Biochemist: The target is a bacterial dinitrogenase iron-molybdenum cofactor biosynthesis protein.

Its sequence is: MKVAIPINRPREGGDYRVSSHFGKAFGFLIVDTESGEKRFVENPRNSLKLTHGAGKLIAQLFEREGISAVLLKEIGRGAFKHLKERGIEIYLIPKEVKEADKVLKMFKERKLAILEAPNEEETH

The starting nanobody is: QLQLVESGGGLVQAGGSLRLSCTASGSVYLQGWFRQGPGKEREFVAYIRVDGGSPYYADSVKGRFTISRDNAKNTLYLQMNSLKSEDTAVYYCAARGSDFASFAVWGKGTRVTVSS

Backbone model:
């Protein structure tokens, strides 16, 4: 299966860190959990200079990429709706976990809970 | 290969009720309903996970439609109450099997017409 993780700008050497934001993330790490293949994709919000509506474009990107699940820290109401309507499951990363490789390990070990509602209603 | 067969569509007066069914021929992870009205894009209605969890509904149908599943019969249901003319559409059952991302398997659809 393929999963997506919102990440900060990649650093030389492949050290990927989890973004605190979904819609405003620099981009996404796409991982095929069977092969271990990883690919970076830039957030379409950035290339299109959008101020809103990025959640739909991101969900469409994930659908084209065959994404089954997103592992994230926070997501707003609109983006949550767009993902769920496409059958993309949303898993919650613990606040203290910052490395994408650790998140992937936790996901494979079934240590991440499904997020059943948007959680970005607090001001950030 | 996974197949989905819908039934229960028909003609109903506004304010009335109708129940749709969708039987799957194999294992599914998510099963849901989409609809396409005349001249409109296909839109999401509702889905449910086979292993549990709360159903998820589009805002336009919350409180009027109820999605449910009989796991022993591998059958998805959509109970539609308080029907409106804007609910007129072809209703498609869709599923995500264990081998697919998103909703990859679709039924042929069942037509629902709501007359005023």
């Amino acid at each position: 299966m393929k999963v997506a993780i919102p990440i900060n700008r990649p650093r030389e050497g492949g050290d990927y860190r989890v973004s605190s934001h979904f819609g405003k993330a620099f981009g996404f790490l796409i991982v095929d959990t069977e092969s271990g293949e990883k690919r970076f994709v830039e957030n379409p919000r950035n290339s299109l200079k959008l101020t809103h509506g990025a959640g739909k474009l991101i969900a469409q990107l994930f659908e084209r990429e065959g994404i089954s699940a997103v592992l994230l820290k926070e997501i707003g109401r609109g983006a949550f709706k767009h993902l769920k309507e496409r059958g993309i499951e949303i898993y919650l990363i613990p606040k203290e976990v910052k490395e994408a490789d650790k998140v992937l390990k936790m996901f494979k070990e079934r240590k991440l809970a499904i997020l059943e509602a948007p959680n970005e209603e607090e001001t950030h | 290969q996974l197949q989905l067969v819908e039934s229960g569509g028909g003609l109903v007066q506004a304010g009335g009720s109708l129940r749709l069914s969708c039987t799957a021929s194999g294992s599914v992870y998510l099963q849901g309903w989409f609809r396409q009205g005349p001249g409109k894009e296909r839109e999401f209605v509702a889905y449910i996970r086979v292993d549990g969890g709360s159903p998820y509904y589009a805002d336009s149908v919350k409180g009027r439609f109820t999605i449910s599943r009989d796991n022993a019969k591998n059958t998805l249901y959509l109970q539609m109450n308080s029907l409106k003319s804007e609910d007129t559409a072809v209703y498609y059952c869709a599923a995500r099997g264990s081998d697919f991302a998103s909703f990859a398997v679709w039924g042929k659809g069942t037509r629902v017409t709501v007359s005023s």

All structures and binding effects here are predicted by computation, not measured in a laboratory.

The first step is Phe100Asp in the nanobody, numbering each chain sequentially. What happens?

Structural biologist: It scores far above the starting design. In CDR3, the phenylalanine only grazes target Ser68, whereas Asp100 makes a backbone hydrogen bond with it. Binder Asp99 gains one too, despite nearing the like-charged target Glu34, and binder Tyr29 gains a hydrogen bond to target Glu89. The smaller, polar residue may help the loop settle. This becomes the baseline, the design that further mutations build on.

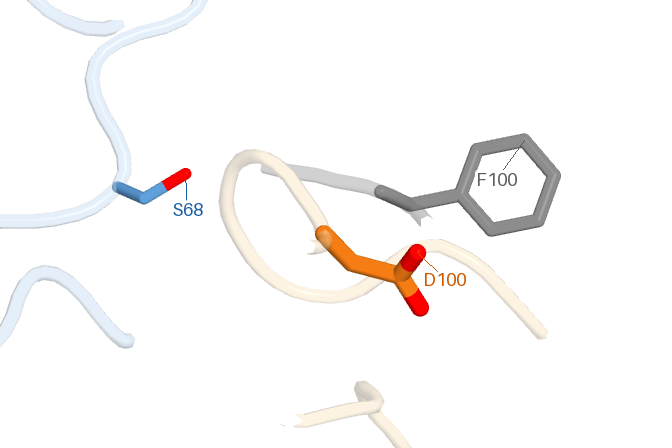
Phe100Asp beside target Ser68, with the old side chain in gray, the new one in orange and the target in blue. Here and below, any dashes link polar atoms that lie close in one sampled model; the text follows the consensus of the predictions, so the two can differ.

Biochemist: What about Tyr29Arg in CDR1, together with Ser98Ile in CDR3?

Structural biologist: The pair is predicted to bind worse, so the baseline stays. Arg29 trades the tyrosine's hydrogen bond and packing with target Glu89 for a salt bridge, and Ile98 loses a faint contact with target Met1. Binder Arg96 also bridges to Glu89, while binder Arg49 loses its bridge to target Glu116. The new charge pairs apparently fail to cover the losses.

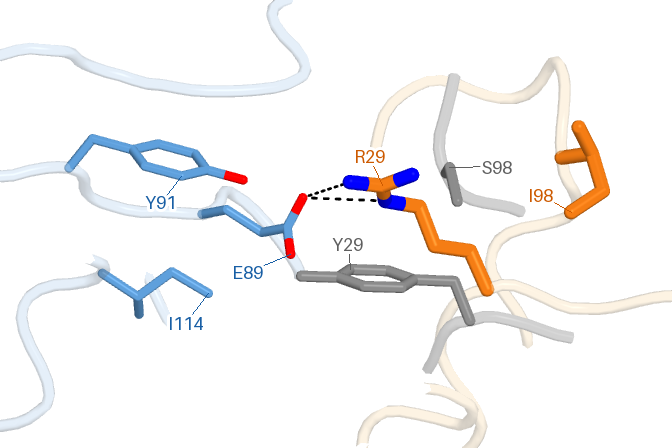
Tyr29Arg and Ser98Ile, with target Glu89, Tyr91 and Ile114.

Biochemist: And Tyr29Ile on its own?

Structural biologist: That scores far below the baseline. Isoleucine has neither the ring nor the hydroxyl that engage target Glu89, and it finds no lasting contact. Binder Arg49 and Asp99 also lose their links to target Glu116 and Ser68, respectively, suggesting that the tyrosine steadies the wider interface.

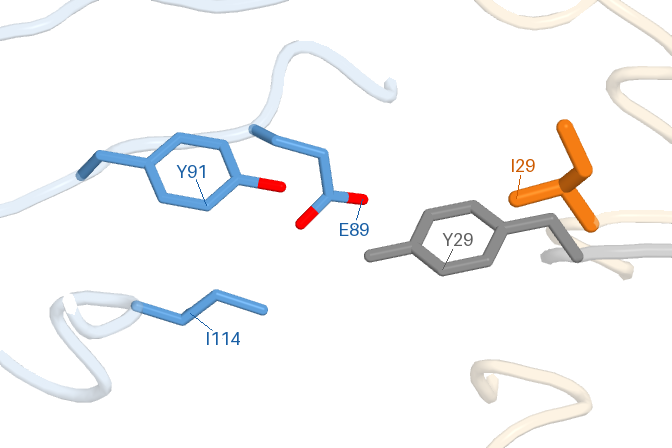
Tyr29Ile near target Glu89, Tyr91 and Ile114.

Biochemist: How do Ser98Arg, Ala101Pro and Ser102Gln fare together in CDR3?

Structural biologist: They score above the baseline, and all three are carried forward. Binder Arg98 and Asp99 now rest against target Met1, although Arg98 lies near the positive target Arg110. Pro101 keeps alanine's contact with target Gly66 and may stiffen the loop. Gln102 gives up serine's hydrogen bond to the backbone of target Arg86. No single mutation can be given the credit.

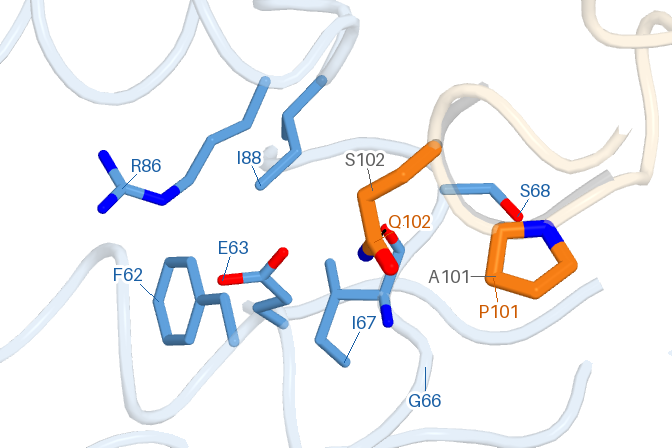
Ser102Gln and Ala101Pro, with target Glu63, Gly66, Ser68 and Arg86 among the residues shown.

Biochemist: What does reversing a charge with Arg98Glu do?

Structural biologist: It scores about level with the baseline, so Arg98 stays. Glutamate replaces the like-charge encounter with target Arg110 by a salt bridge, but loses the packing against target Met1. The effects may offset each other, or the bridge may simply be worth little.

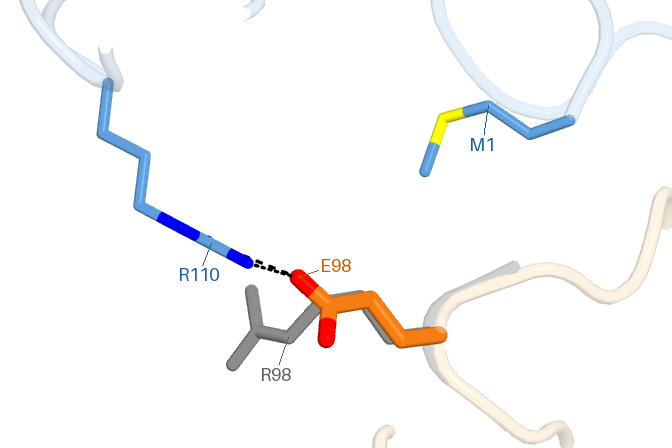
Arg98Glu with target Met1 and Arg110.

Biochemist: Next come Arg49Leu and Tyr56Trp around CDR2, with Phe103His in CDR3.

Structural biologist: This variant is predicted to bind far worse, and its placement on the target is uncertain. In the baseline, Arg49 pairs with target Glu89 and Glu116, Tyr56 lies against target Phe80 and Lys84, and Phe103 covers target Arg86 and Gly87. Removing the charge and changing both rings could disturb any of these patches.

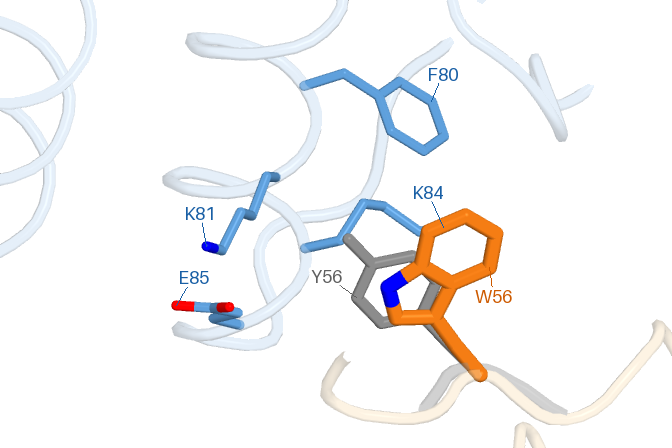
Tyr56Trp overlaid on the earlier design's pose, near target Phe80, Lys81, Lys84 and Glu85.

Biochemist: What if the only mutation is Tyr56Gln?

Structural biologist: It falls far below the baseline, with no reliable model of the complex. Tyrosine offers a broad, flat face to Phe80 and Lys84 on the target's helix. A flexible, polar glutamine probably cannot replace that surface.

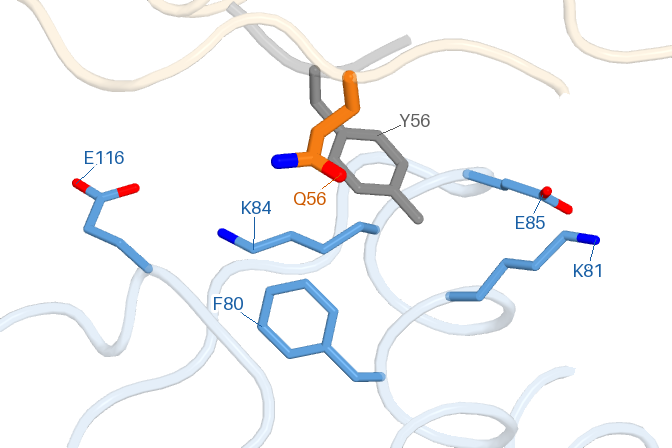
Tyr56Gln with target Phe80, Lys81, Lys84, Glu85 and Glu116.

Biochemist: How about Leu30Ser, Arg96Thr and Pro101Tyr?

Structural biologist: Predicted binding is far worse, and no dependable arrangement emerges. The baseline's Leu30 sits against target Gly87, its Arg96 hydrogen-bonds to the target backbone at Ser68 and Gly87, and its Pro101 meets target Gly66. Serine and threonine may be too short, or tyrosine too bulky, but this step cannot separate them.

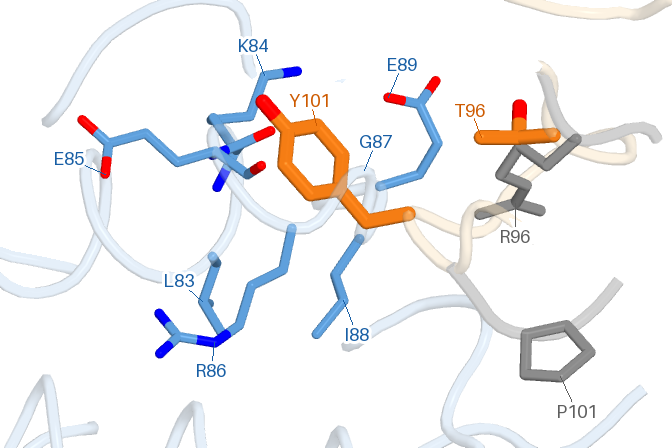
Pro101Tyr and Arg96Thr laid onto the earlier design's pose, beside target residues Leu83 through Glu89.

Biochemist: What comes of Gln102Gly?

Structural biologist: It is predicted to bind better and becomes the baseline. Glutamine only brushes target Glu63 and Arg86, and glycine is similarly light against target Ile67, Arg86 and Gly87. The contacts don't explain the gain, though shedding a large side chain may ease the fit of CDR3.

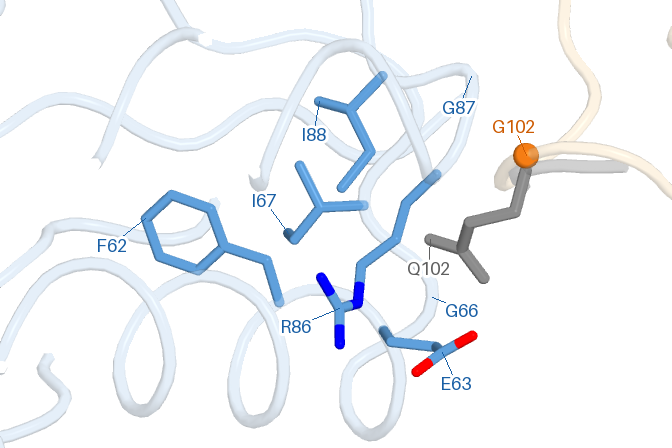
Gln102Gly amid target residues including Glu63, Ile67, Arg86 and Gly87.

Biochemist: And the combination of Tyr47Met, Tyr56Thr and Pro101Gly?

Structural biologist: That scores below the baseline. At the edge of CDR2, Met47 still leans on target Lys84 but lacks tyrosine's hydrogen bond to it. Thr56 loses the ring's contacts with target Phe80 and Lys84, and Gly101 merely skims the target loop at Gly66, where proline sits snugly. Each loss could contribute.

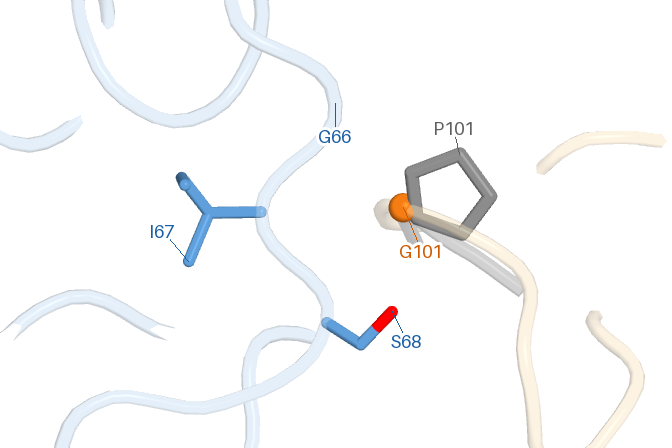
Pro101Gly beside target Gly66, Ile67 and Ser68.

Biochemist: With Gly102 in place, how does Arg98Glu compare?

Structural biologist: Predicted binding is essentially unchanged, and the mutation is not kept. Here Arg98 has no packing against target Met1 to lose, and glutamate again bridges to target Arg110. That pairing seems to add little, perhaps because water competes for both charges.

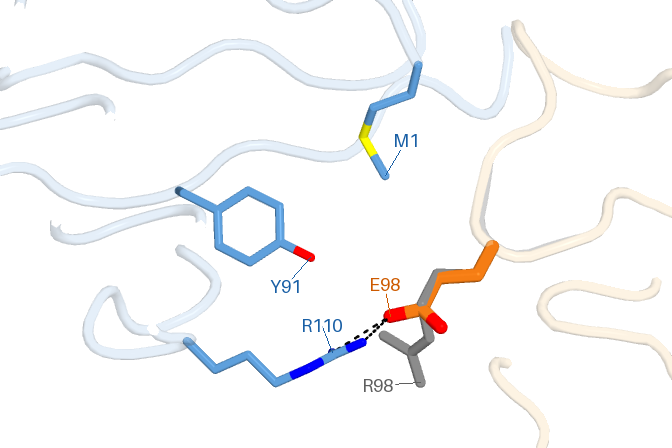
Arg98Glu near target Met1, Tyr91 and Arg110.

Biochemist: Suppose Arg98Glu comes with Gln31Trp and Pro101Ala.

Structural biologist: Then the design scores below the baseline. Glu98 pairs with target Arg110, alanine meets target Gly66 as proline does, and binder position 31 has no stable target contact either way. Since Arg98Glu alone is neutral, the tryptophan's bulk or the loss of proline's rigidity may be responsible, but the contacts don't say.

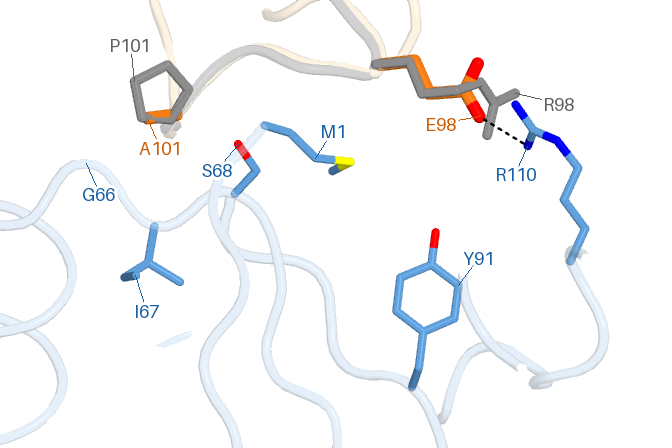
Pro101Ala and Arg98Glu, with target residues including Met1, Gly66, Ser68 and Arg110.

Biochemist: And Arg98Glu with Pro55Thr?

Structural biologist: This pair scores above the baseline, and both mutations are kept. Neither proline nor threonine at binder position 55 holds on to the target, but its CDR2 neighbor Ser54 gains a hydrogen bond to target Glu116. Glu98 makes its usual bridge to target Arg110. As that mutation alone changes little, Pro55Thr appears to make the difference in this setting, possibly by freeing the backbone to reposition Ser54.

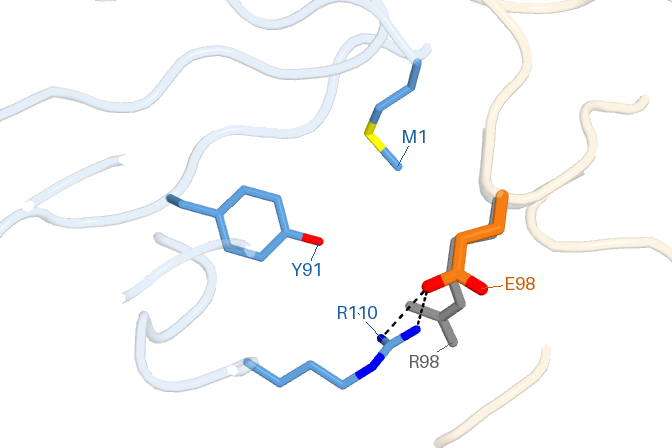
Arg98Glu shown with target Met1, Tyr91 and Arg110.

Biochemist: What is the effect of Phe103Leu?

Structural biologist: The nanobody is predicted to bind far worse and cannot be placed with confidence. Phe103 lies over target Arg86 and Gly87, where the helix gives way to a loop. Leucine is hydrophobic too, so the ring's size and flatness probably matter.

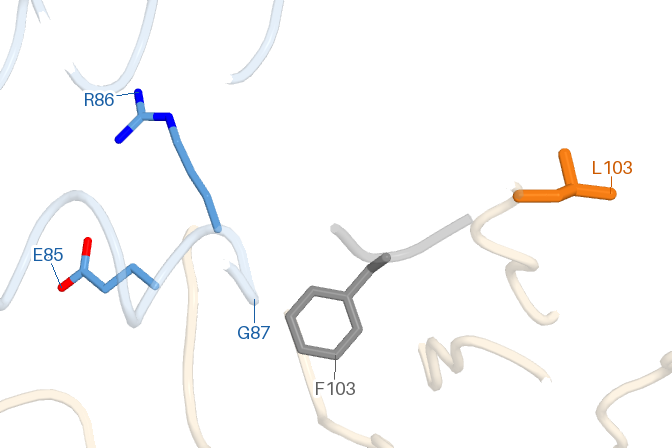
Phe103Leu superimposed on the earlier design's pose, by target Glu85, Arg86 and Gly87.

Biochemist: Where does Leu30Ser with Tyr56Glu land?

Structural biologist: Far below the baseline, without a trustworthy bound structure. Polar side chains replace both the leucine against target Gly87 and the ring against target Phe80 and Lys84. Given Tyr56Gln, losing the ring might be enough, so the cost of Leu30Ser remains unclear.

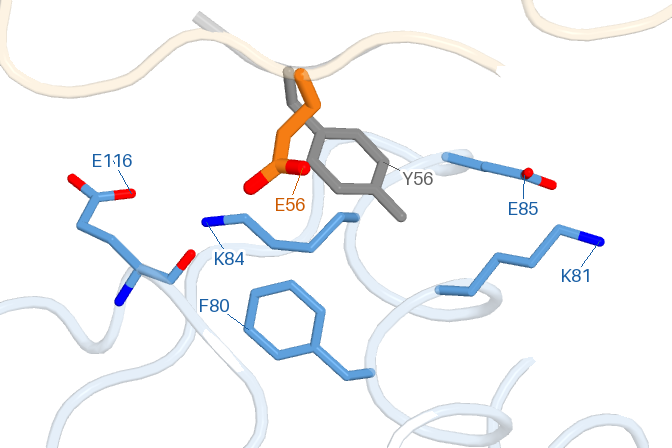
Tyr56Glu placed on the earlier design's pose, with target Phe80, Lys84 and nearby residues.

Biochemist: How does Tyr47Leu with Tyr56Arg do?

Structural biologist: It scores far below the baseline, and the binding geometry is unresolved. Both tyrosines normally press against target Lys84. Leucine cannot supply Tyr47's hydrogen bond, and arginine would bring a positive charge near that lysine, so either could hurt.

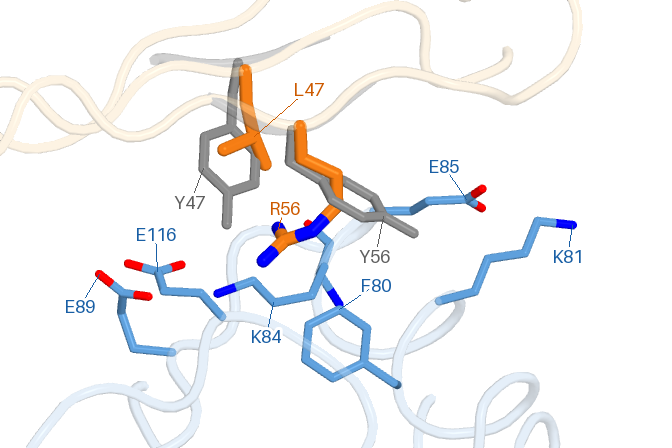
Tyr56Arg and Tyr47Leu overlaid on the earlier design's pose, near target residues including Phe80, Lys84 and Glu85.

Biochemist: What about Arg49Tyr and Ser54His, both in CDR2?

Structural biologist: Together they are predicted to bind far worse, with no convincing placement. In the baseline, Arg49 forms salt bridges with target Glu89 and Glu116 and rests on target Ile114, while Ser54 hydrogen-bonds to the same Glu116. Tyrosine carries no positive charge for these acids, and histidine may not fit where serine does.

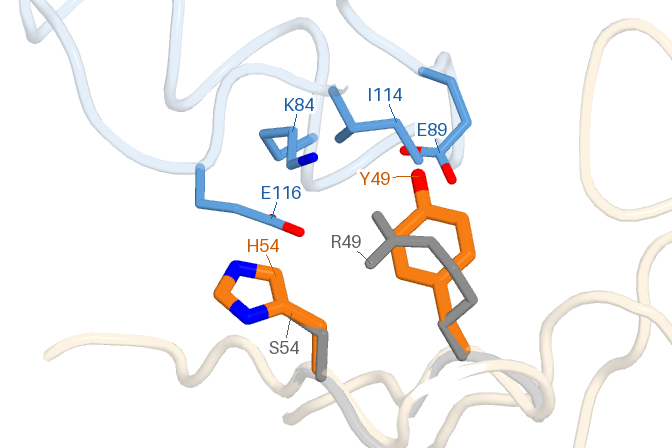
Arg49Tyr and Ser54His laid onto the earlier design's pose, with target Lys84, Glu89, Ile114 and Glu116.

Biochemist: And Gly102Tyr?

Structural biologist: It scores below the baseline, so glycine stays. Despite its size, tyrosine only exchanges glycine's light contacts for glancing ones with target Glu63 and Arg86, much like glutamine. Bulk here seems to burden the loop without adding useful packing.

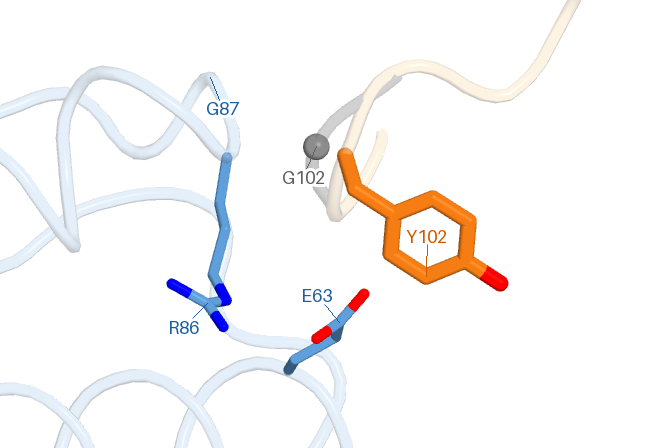
Gly102Tyr near target Glu63, Arg86 and Gly87.

Biochemist: Which design ranks highest overall?

Structural biologist: The one carrying Pro55Thr, Ser98Glu, Phe100Asp, Ala101Pro and Ser102Gly relative to the start. It is predicted to bind far better than the starting nanobody, and its interface is modelled with confidence.

Its sequence is: QLQLVESGGGLVQAGGSLRLSCTASGSVYLQGWFRQGPGKEREFVAYIRVDGGSTYYADSVKGRFTISRDNAKNTLYLQMNSLKSEDTAVYYCAARGEDDPGFAVWGKGTRVTVSS

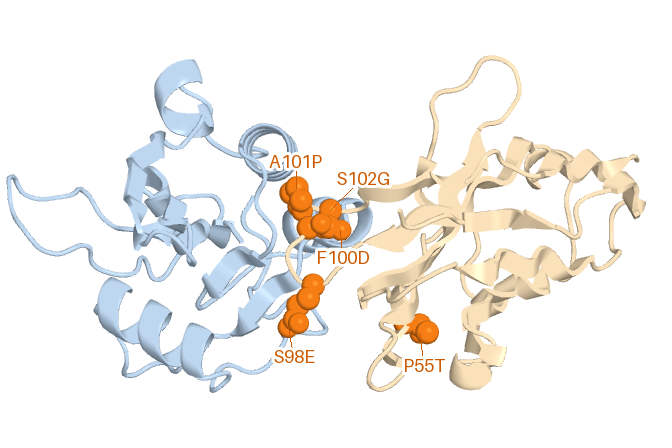
The whole final complex, with the target in pale blue, the binder in pale orange and side chains that differ from the start as orange spheres.

Biochemist: So what does this target want from a binder?

Structural biologist: The predictions favor aromatic side chains along the target's helix and the stretch after it: binder Tyr56 on target Phe80 and Lys84, Phe103 on target Arg86 and Gly87, and Tyr29 on target Glu89. A single nonaromatic replacement at each is very costly. They also favor keeping binder Arg49 and Ser54 at the target's acidic patch, Tyr47 at target Lys84, and Leu30 and Arg96 at target Gly87, though that evidence comes only from combined mutations.

In CDR3, the preference is for aspartate over phenylalanine at 100, where backbone bonds form with target Ser68, for glycine at 102 and, less certainly, for proline at 101. Threonine at binder position 55 is favored alongside Glu98. The things to avoid are stripping the interface rings, adding bulk at 102 and assuming that an extra salt bridge will improve predicted binding by itself.